User: How does a small helical binder cover a patch of leucines, alanines and tyrosines while accommodating the charged side chains along its edge? The target is a beta-lactamase family protein from Thermosyntropha lipolytica, and the binder has 67 residues.

Target: MISPSENMQGIMMIGFFIRPVLPRLYTLAVLLEQAGSGRIGLDEDYVLRAEDKYVQGTRVEGSGILKGMKPGKIYSYRELAYLMITASDNVAANIILDRIGFPIVNKNMLKYYFL

Starting binder: DELRELRKALRLVSLARDFTDEVRRRGEEEGEPEKEEKARRNLRTLERLERAVRRRIARVERAEARQ

A model of the two together, with the target as the first chain:
Amino acid sequence: MISPSENMQGIMMIGFFIRPVLPRLYTLAVLLEQAGSGRIGLDEDYVLRAEDKYVQGTRVEGSGILKGMKPGKIYSYRELAYLMITASDNVAANIILDRIGFPIVNKNMLKYYFL
Amino acid sequence: DELRELRKALRLVSLARDFTDEVRRRGEEEGEPEKEEKARRNLRTLERLERAVRRRIARVERAEARQ
Repeated sequence: MISPSENMQGIMMIGFFIRPVLPRLYTLAVLLEQAGSGRIGLDEDYVLRAEDKYVQGTRVEGSGILKGMKPGKIYSYRELAYLMITASDNVAANIILDRIGFPIVNKNMLKYYFL
Repeated sequence: DELRELRKALRLVSLARDFTDEVRRRGEEEGEPEKEEKARRNLRTLERLERAVRRRIARVERAEARQ
């Protein structure tokens, strides 16, 4: 499996000056590619978990609504993508990154992807 | 090879652009100006990226044609 860092380098070398903004747009693009190939259902349900709000025990902070929602609420990946893009929802981004194969496993990655 | 990665990047930008334009239209239709404006800012970013990728593709294609 290609690491998130290696995959990001391949695309971001073209847009270095906007690197901090690109991670959410890149995450969106990869989700959509996998949905188009049938690996993910864009209307597939995801059940929000308490652990989705943390990376290595550090709370996923920032904008968005999912950090305040109770575990057990259900969202499609289409809705998660909408929240990621419109509300900069970092919990939604964390969920999507895990689903597409690039989980945030290190708290230092939070500032790379969400800030 | 570099052209393969650049063409993949162009496809990815196009996918993100289409989704973001749908988000823009939804914000306009639902009367959500903050969401609409955020989508417009993201579209401007994606358009700049698309142009940069296309320029790089053209440069690499010219260099390969000269072999």

Model: It needs nonpolar side chains that fit the patch and polar ones that suit the rim. Nothing here has been made or assayed; all structures and binding effects are predictions.

User: Binder A9 grazes target I14, and K35 rests on target Y82 and T86. Is A9M/K35A enhancing, neutral or detrimental?

Model: Enhancing, as predicted, so this becomes the parent sequence. M9 packs against I14, while A35 keeps only T86. Methionine's longer nonpolar reach may help, though either change could be responsible.

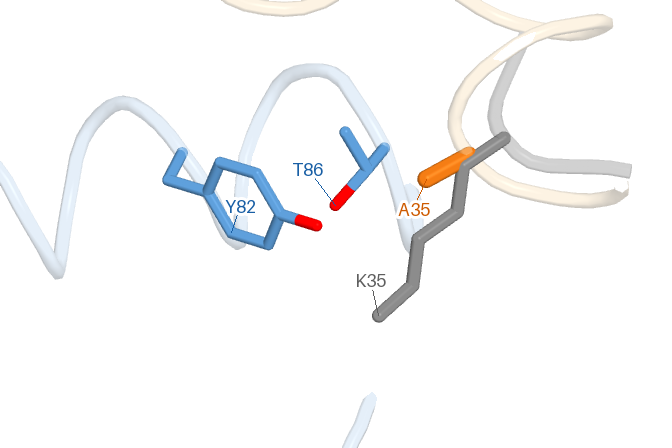
K35A beside target Y82 and T86, with the old side chain gray, the new one orange and target residues blue. Only one of the repeated predictions is pictured each time, with dashes for its possible hydrogen bonds; the text follows the consensus of the predictions, so the two can differ.

User: Binder V23 lies on target Y82, L46 on target L25, and E32 has no steady partner. Does V23W/E32I/L46Y gain binding?

Model: No, predicted binding falls sharply, and no reliable pose emerges. Two large aromatics may overcrowd sites suited to smaller side chains.

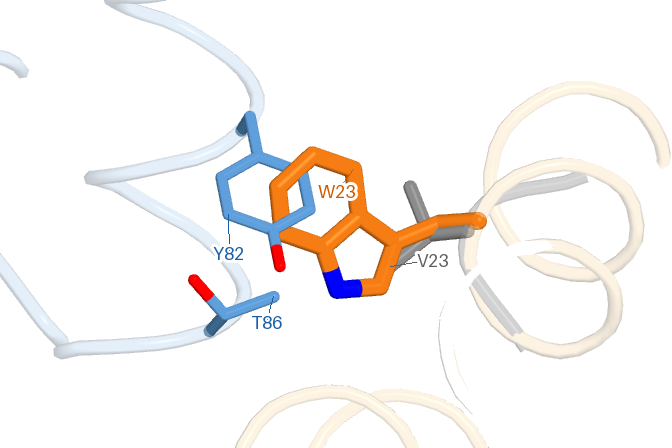
V23W laid onto the earlier pose, near target Y82 and T86.

User: Binder N42 touches target L25 and hydrogen-bonds to the backbone of target I85. With loop residue E32 still free, does E32M/N42S help, hurt or neither?

Model: It is predicted to be neutral, so the parent sequence stays. M32 brushes target Y82, and S42 skims L25 and I85 without the hydrogen bond. New packing, binder L12 on target Y26 and binder F19 on Y82, may compensate.

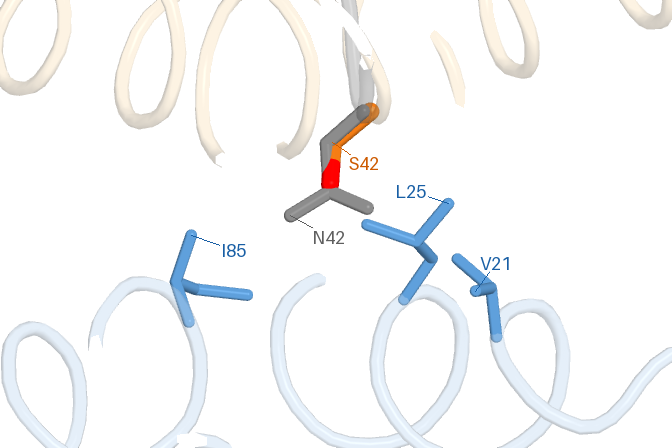
N42S with target V21, L25 and I85.

User: Binder L49 sits against target F17 and I18. Tell me if N42R/L49Y, which also replaces that hydrogen-bonding asparagine, compromises binding.

Model: Yes, severely in the model. Y49 contacts target I18 and V21 and hydrogen-bonds to the P20 and L22 backbone. But R42 loses the I85 bond, and binder K38 loses its bond to target S88, losses that may outweigh the gains.

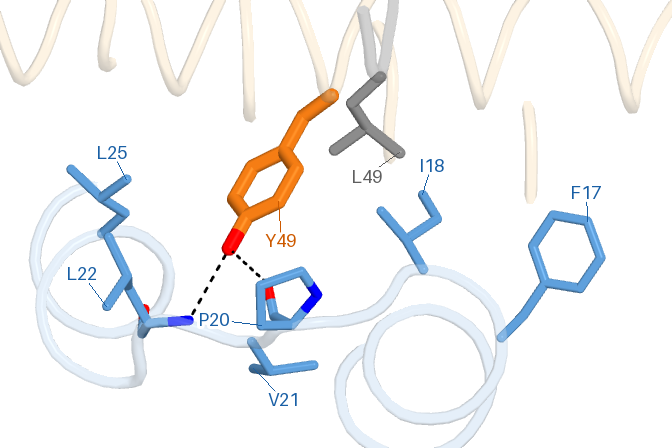
L49Y among target F17, I18, P20, V21, L22 and L25.

User: Binder F19 nestles against target L28, L32 and A81, R26 leans on target Y82, and N42 bonds to target I85. Claim: F19W/R26V/N42M binds better than the parent sequence. Agree?

Model: Disagree; it is predicted to bind far worse, with no dependable pose. Three contacting residues change together, so the cause is unresolved.

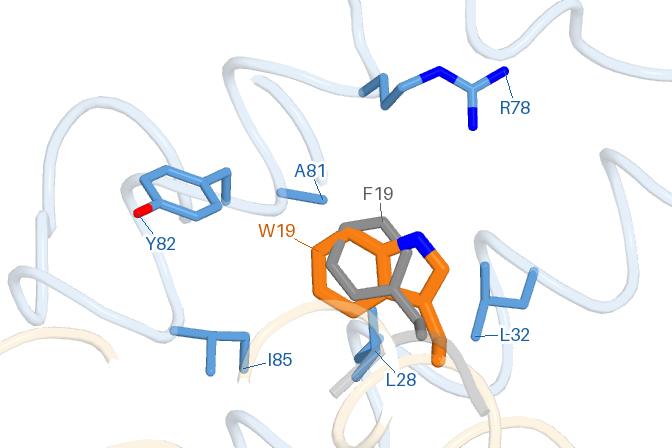
F19W near target L28, L32, R78, A81, Y82 and I85.

User: Binder R26 touches target Y82, and A35 touches target T86. Explain what R26E/A35L does.

Model: It greatly impairs predicted binding, leaving no trustworthy pose. Glutamate may be repelled by nearby target E79, and leucine may fit poorly against T86.

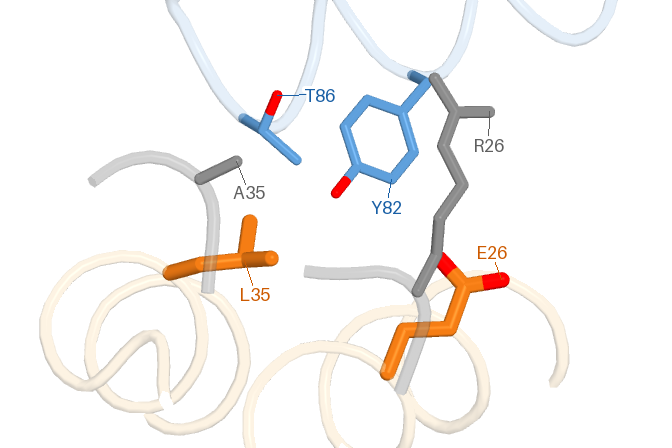
A35L and R26E with target Y82 and T86.

User: Binder A16 faces target A29, and E32 holds nothing steadily. How would you classify A16I/E32D?

Model: Detrimental, by prediction. I16 adds target L25, D32 grazes Y82, and binder R26 forms a salt bridge with target E79. Yet the pose shifts, suggesting that isoleucine wedges into a space suited to alanine.

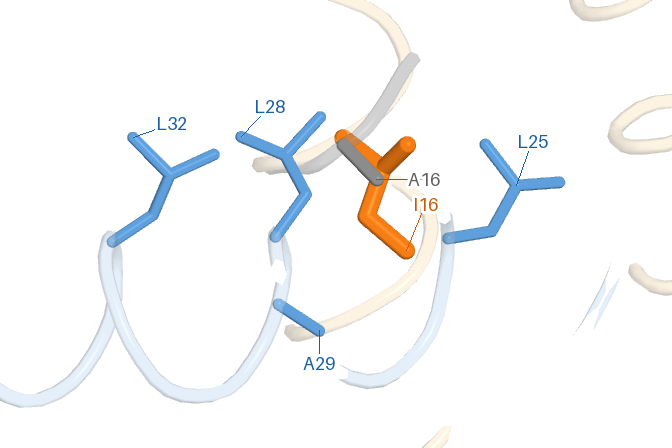
A16I beside target L25, L28, A29 and L32.

User: Besides A16 on target A29, binder K38 touches target T86 and bonds to S88, close to the like-charged target R24. Is A16L/K38F a gain-of-binding variant?

Model: No, a large loss is expected. L16 reaches target L25, L28 and A29, and F38 lies on I85. The binder shifts, and its T45 and L46 leave L25. Extra bulk probably displaces the second helix, and phenylalanine cannot make lysine's hydrogen bond.

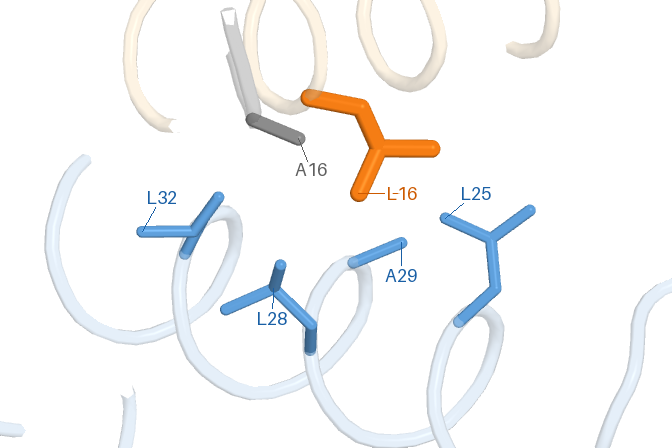
A16L beside target L25, L28, A29 and L32.

User: Binder V23 and R26 both press on target Y82. How do you rate V23P/R26G?

Model: It hurts predicted binding. The pose is different, and neither new residue keeps a steady contact. Proline and glycine both tend to destabilize helices, which could contribute.

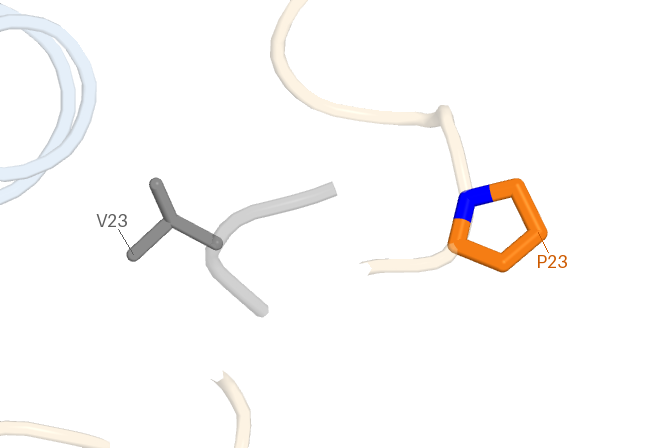
V23P, with the old binder laid onto the new pose and no target residue close enough to draw.

User: Binder V23 covers target Y82, while K38 and N42 bond to target S88 and I85. Does V23F/K38F/N42L compromise binding?

Model: Yes, heavily, according to the prediction, which settles on no clear pose. Nonpolar replacements cannot supply those two hydrogen bonds, and F23 may be too large.

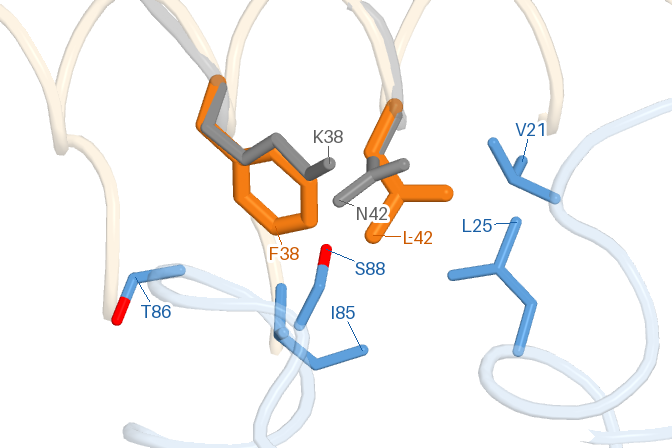
K38F and N42L laid onto the earlier pose, near target V21, L25, I85, T86 and S88.

User: Binder F19 contacts target L28, L32 and A81, and K38 contacts target T86 and S88. Claim: F19W/K38R is the better binder. Agree?

Model: Disagree; modelled binding is much worse. W19 trades target L32 for Y82, I85 and T86, while R38 only skims S63 and S88. The pose shifts, binder L12 and L15 lose target E33, and L15 also loses L32. The larger ring may lever the first helix out of place.

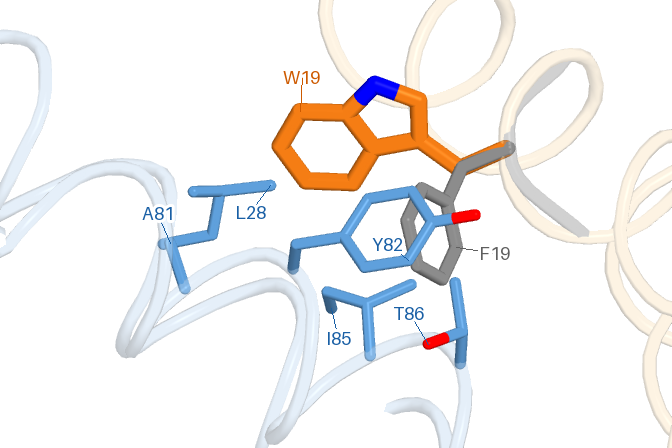
F19W with target L28, A81, Y82, I85 and T86, the old binder laid onto the new pose.

User: Binder R26 rests on target Y82, while E32 lacks a partner. What does R26L/E32D do?

Model: It impairs predicted binding. L26 has no steady contact, and D32 merely brushes Y82. Arginine's reach may matter, although E32D could share the blame.

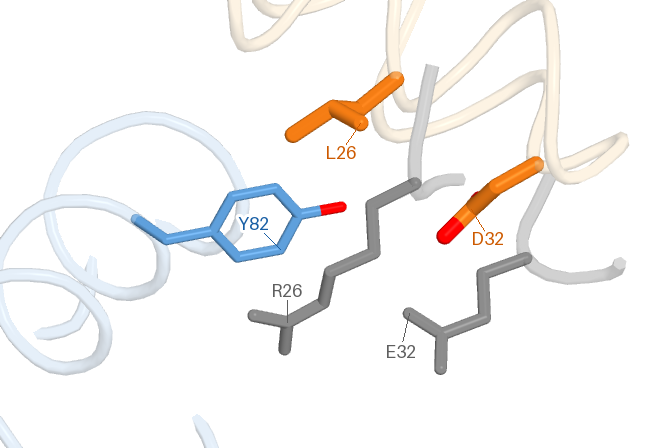
R26L and E32D near target Y82.

User: Binder T45 touches target L25. Classify R26S/T45M, which again replaces the arginine on target Y82.

Model: Detrimental in the model. S26 loses Y82, and M45 swaps L25 for target V21 and L22. Every candidate replacing R26 so far fares worse, suggesting that it matters, though none changes it alone.

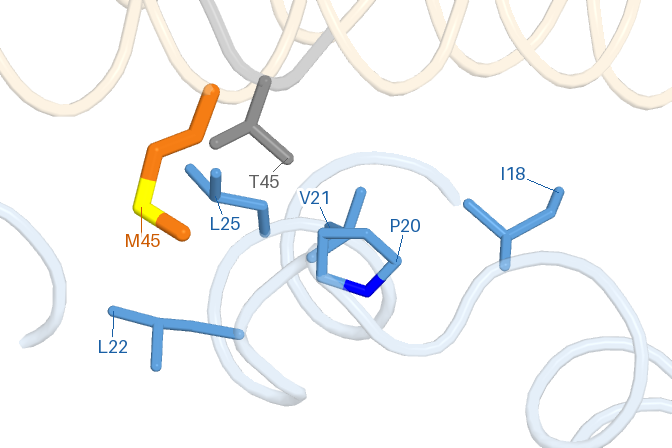
T45M among target I18, P20, V21, L22 and L25.

User: Binder L15 meets target L32 and E33, L46 meets target L25, and R56 meets target F17. Should L15F/L46E/R56L count as gaining binding?

Model: No, computed binding drops steeply, without a credible pose. Burying glutamate against L25 is one plausible cost, and crowding by F15 is another.

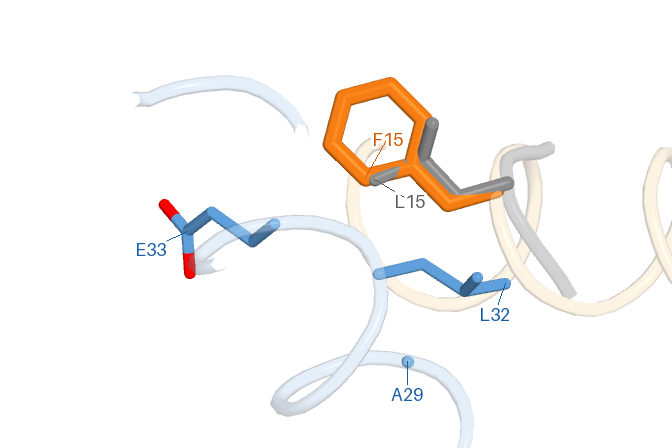
L15F beside target A29, L32 and E33.

User: Binder K8 only brushes target E33, and A52 has no steady contact. Does K8R/A52R help, hurt or neither?

Model: It helps predicted binding greatly and becomes the parent sequence. R8 forms a salt bridge with E33, while R52 has no steady partner. The pose shifts, with binder F19 gaining target Y82 and binder A16 losing target A29. Arginine's broad guanidinium group pairs well with a carboxylate, making R8 the likelier contributor, though it is not isolated.

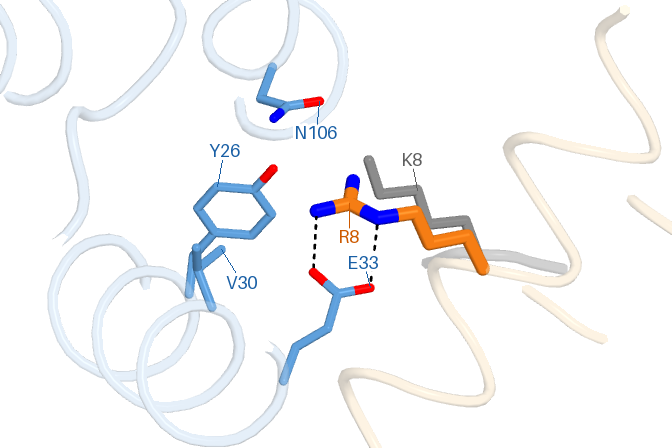
K8R with target Y26, V30, E33 and N106, the old binder laid onto the new pose.

User: Binder L12 lies on target A29 and E33, and R56 is now free. Tell me if L12I/R56V compromises binding.

Model: Yes, predicted binding weakens. I12 adds target Y26, and V56 meets target L115. The shifted pose brings binder L6 and M9 onto target Y112 but takes F19 off Y82. That loss may matter, as may the lower helix propensity of these beta-branched residues.

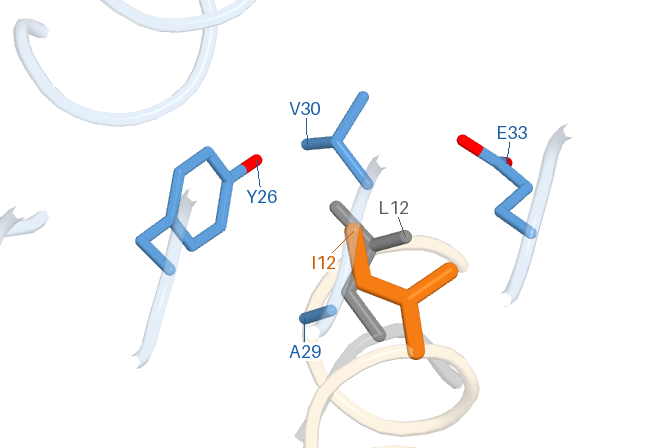
L12I near target Y26, A29, V30 and E33.

User: Binder V23 touches target Y82, while G27 and L49 now hold nothing steadily. Claim: V23A/G27T/L49S beats the parent sequence. Agree?

Model: Agree, it is predicted to bind better and becomes the parent sequence. A23 keeps Y82, T27 covers target Y82 and T86, and S49 touches target Y113 and hydrogen-bonds to its backbone. As the pose shifts, binder M9 and V13 gain target F114, and binder A16 gains target L28. Trimming positions 23 and 49 may allow closer seating while threonine fills a gap, but the credit cannot be divided.

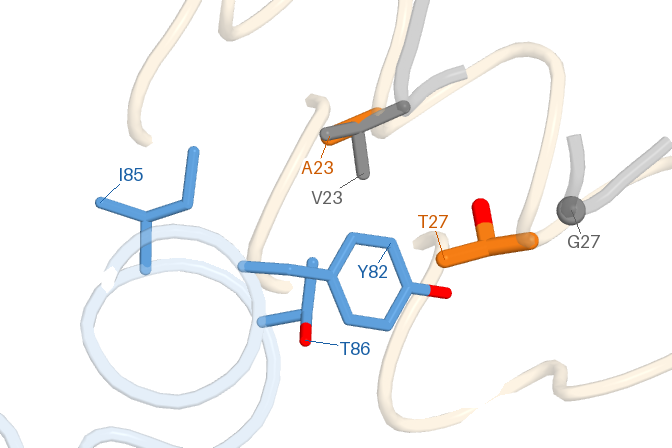
V23A and G27T with target Y82, I85 and T86.

User: Binder V53 rests on target Y113, and D18 has no steady partner. Explain what D18G/V53L does.

Model: It leaves predicted binding about unchanged, so the parent sequence stays. Neither new residue makes a steady contact, suggesting that the Y113 contact at position 53 is dispensable.

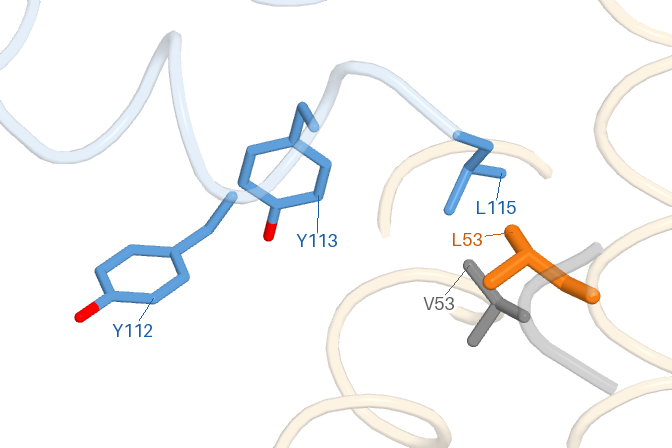
V53L near target Y112, Y113 and L115.

User: Binder A35 touches target T86, and V53 touches target Y113. Is A35G/V53L enhancing, neutral or detrimental?

Model: Neutral in the prediction, and it is not kept. G35 grazes T86, L53 contacts Y113 here, and binder L12 gains target Y26. Both positions seem to tolerate modest changes.

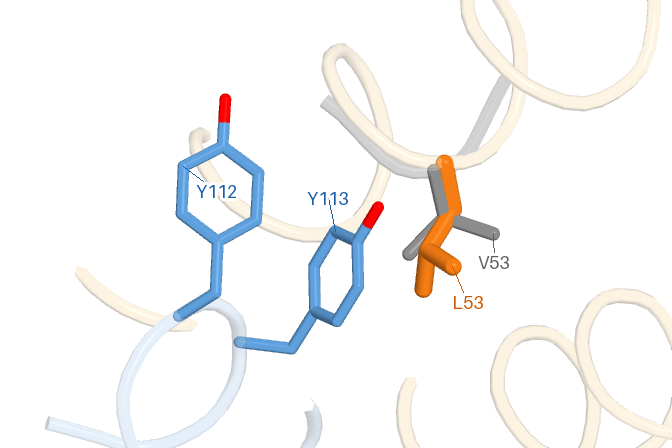
V53L beside target Y112 and Y113.

User: Which design comes out best, and what does this target want?

Model: The best carries K8R/A9M/V23A/G27T/K35A/L49S/A52R. It is predicted to bind far better than the start, with a confidently modelled interface.

Final binder: DELRELRRMLRLVSLARDFTDEARRRTEEEGEPEAEEKARRNLRTLERSERRVRRRIARVERAEARQ

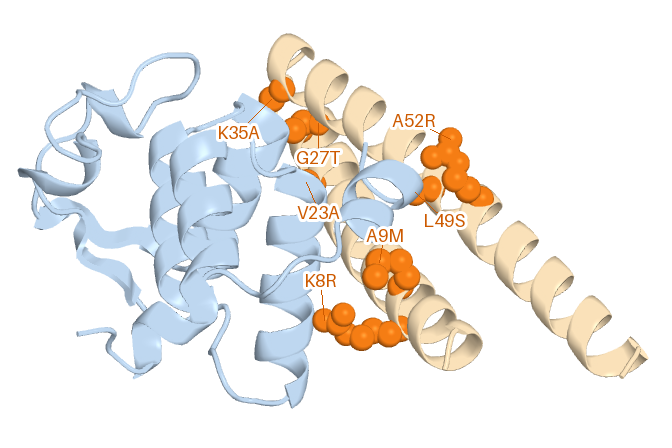
The final complex, with the target pale blue, the binder pale orange and side chains differing from the start as orange spheres.

The predictions favor a closely fitted nonpolar face on the binder's first helix. F19 lies among target L28, L32, A81, Y82 and I85, supported by binder L12, L15 and a small A16. Binder M9 covers target M109, Y113 and F114, while compact A23 and T27 meet target Y82. At the rim, binder R8 and R26 form salt bridges with target E33 and E79.

On the second helix, they favor a small residue at 35 and lysine at 38 beside target T86, with T45 and L46 on target L25. Polar N42, S49 and R52 hydrogen-bond to the backbone of target I85, Y113 and Y112, respectively, although serine is tolerated at 42.

Since every candidate combines changes, individual preferences remain inferences. The predictions discourage extra bulk at binder positions 16, 19, 23 and 42, replacing R26 or K38, and placing charge against target L25. They favor fit and well-placed polar partners over simply adding hydrophobic surface.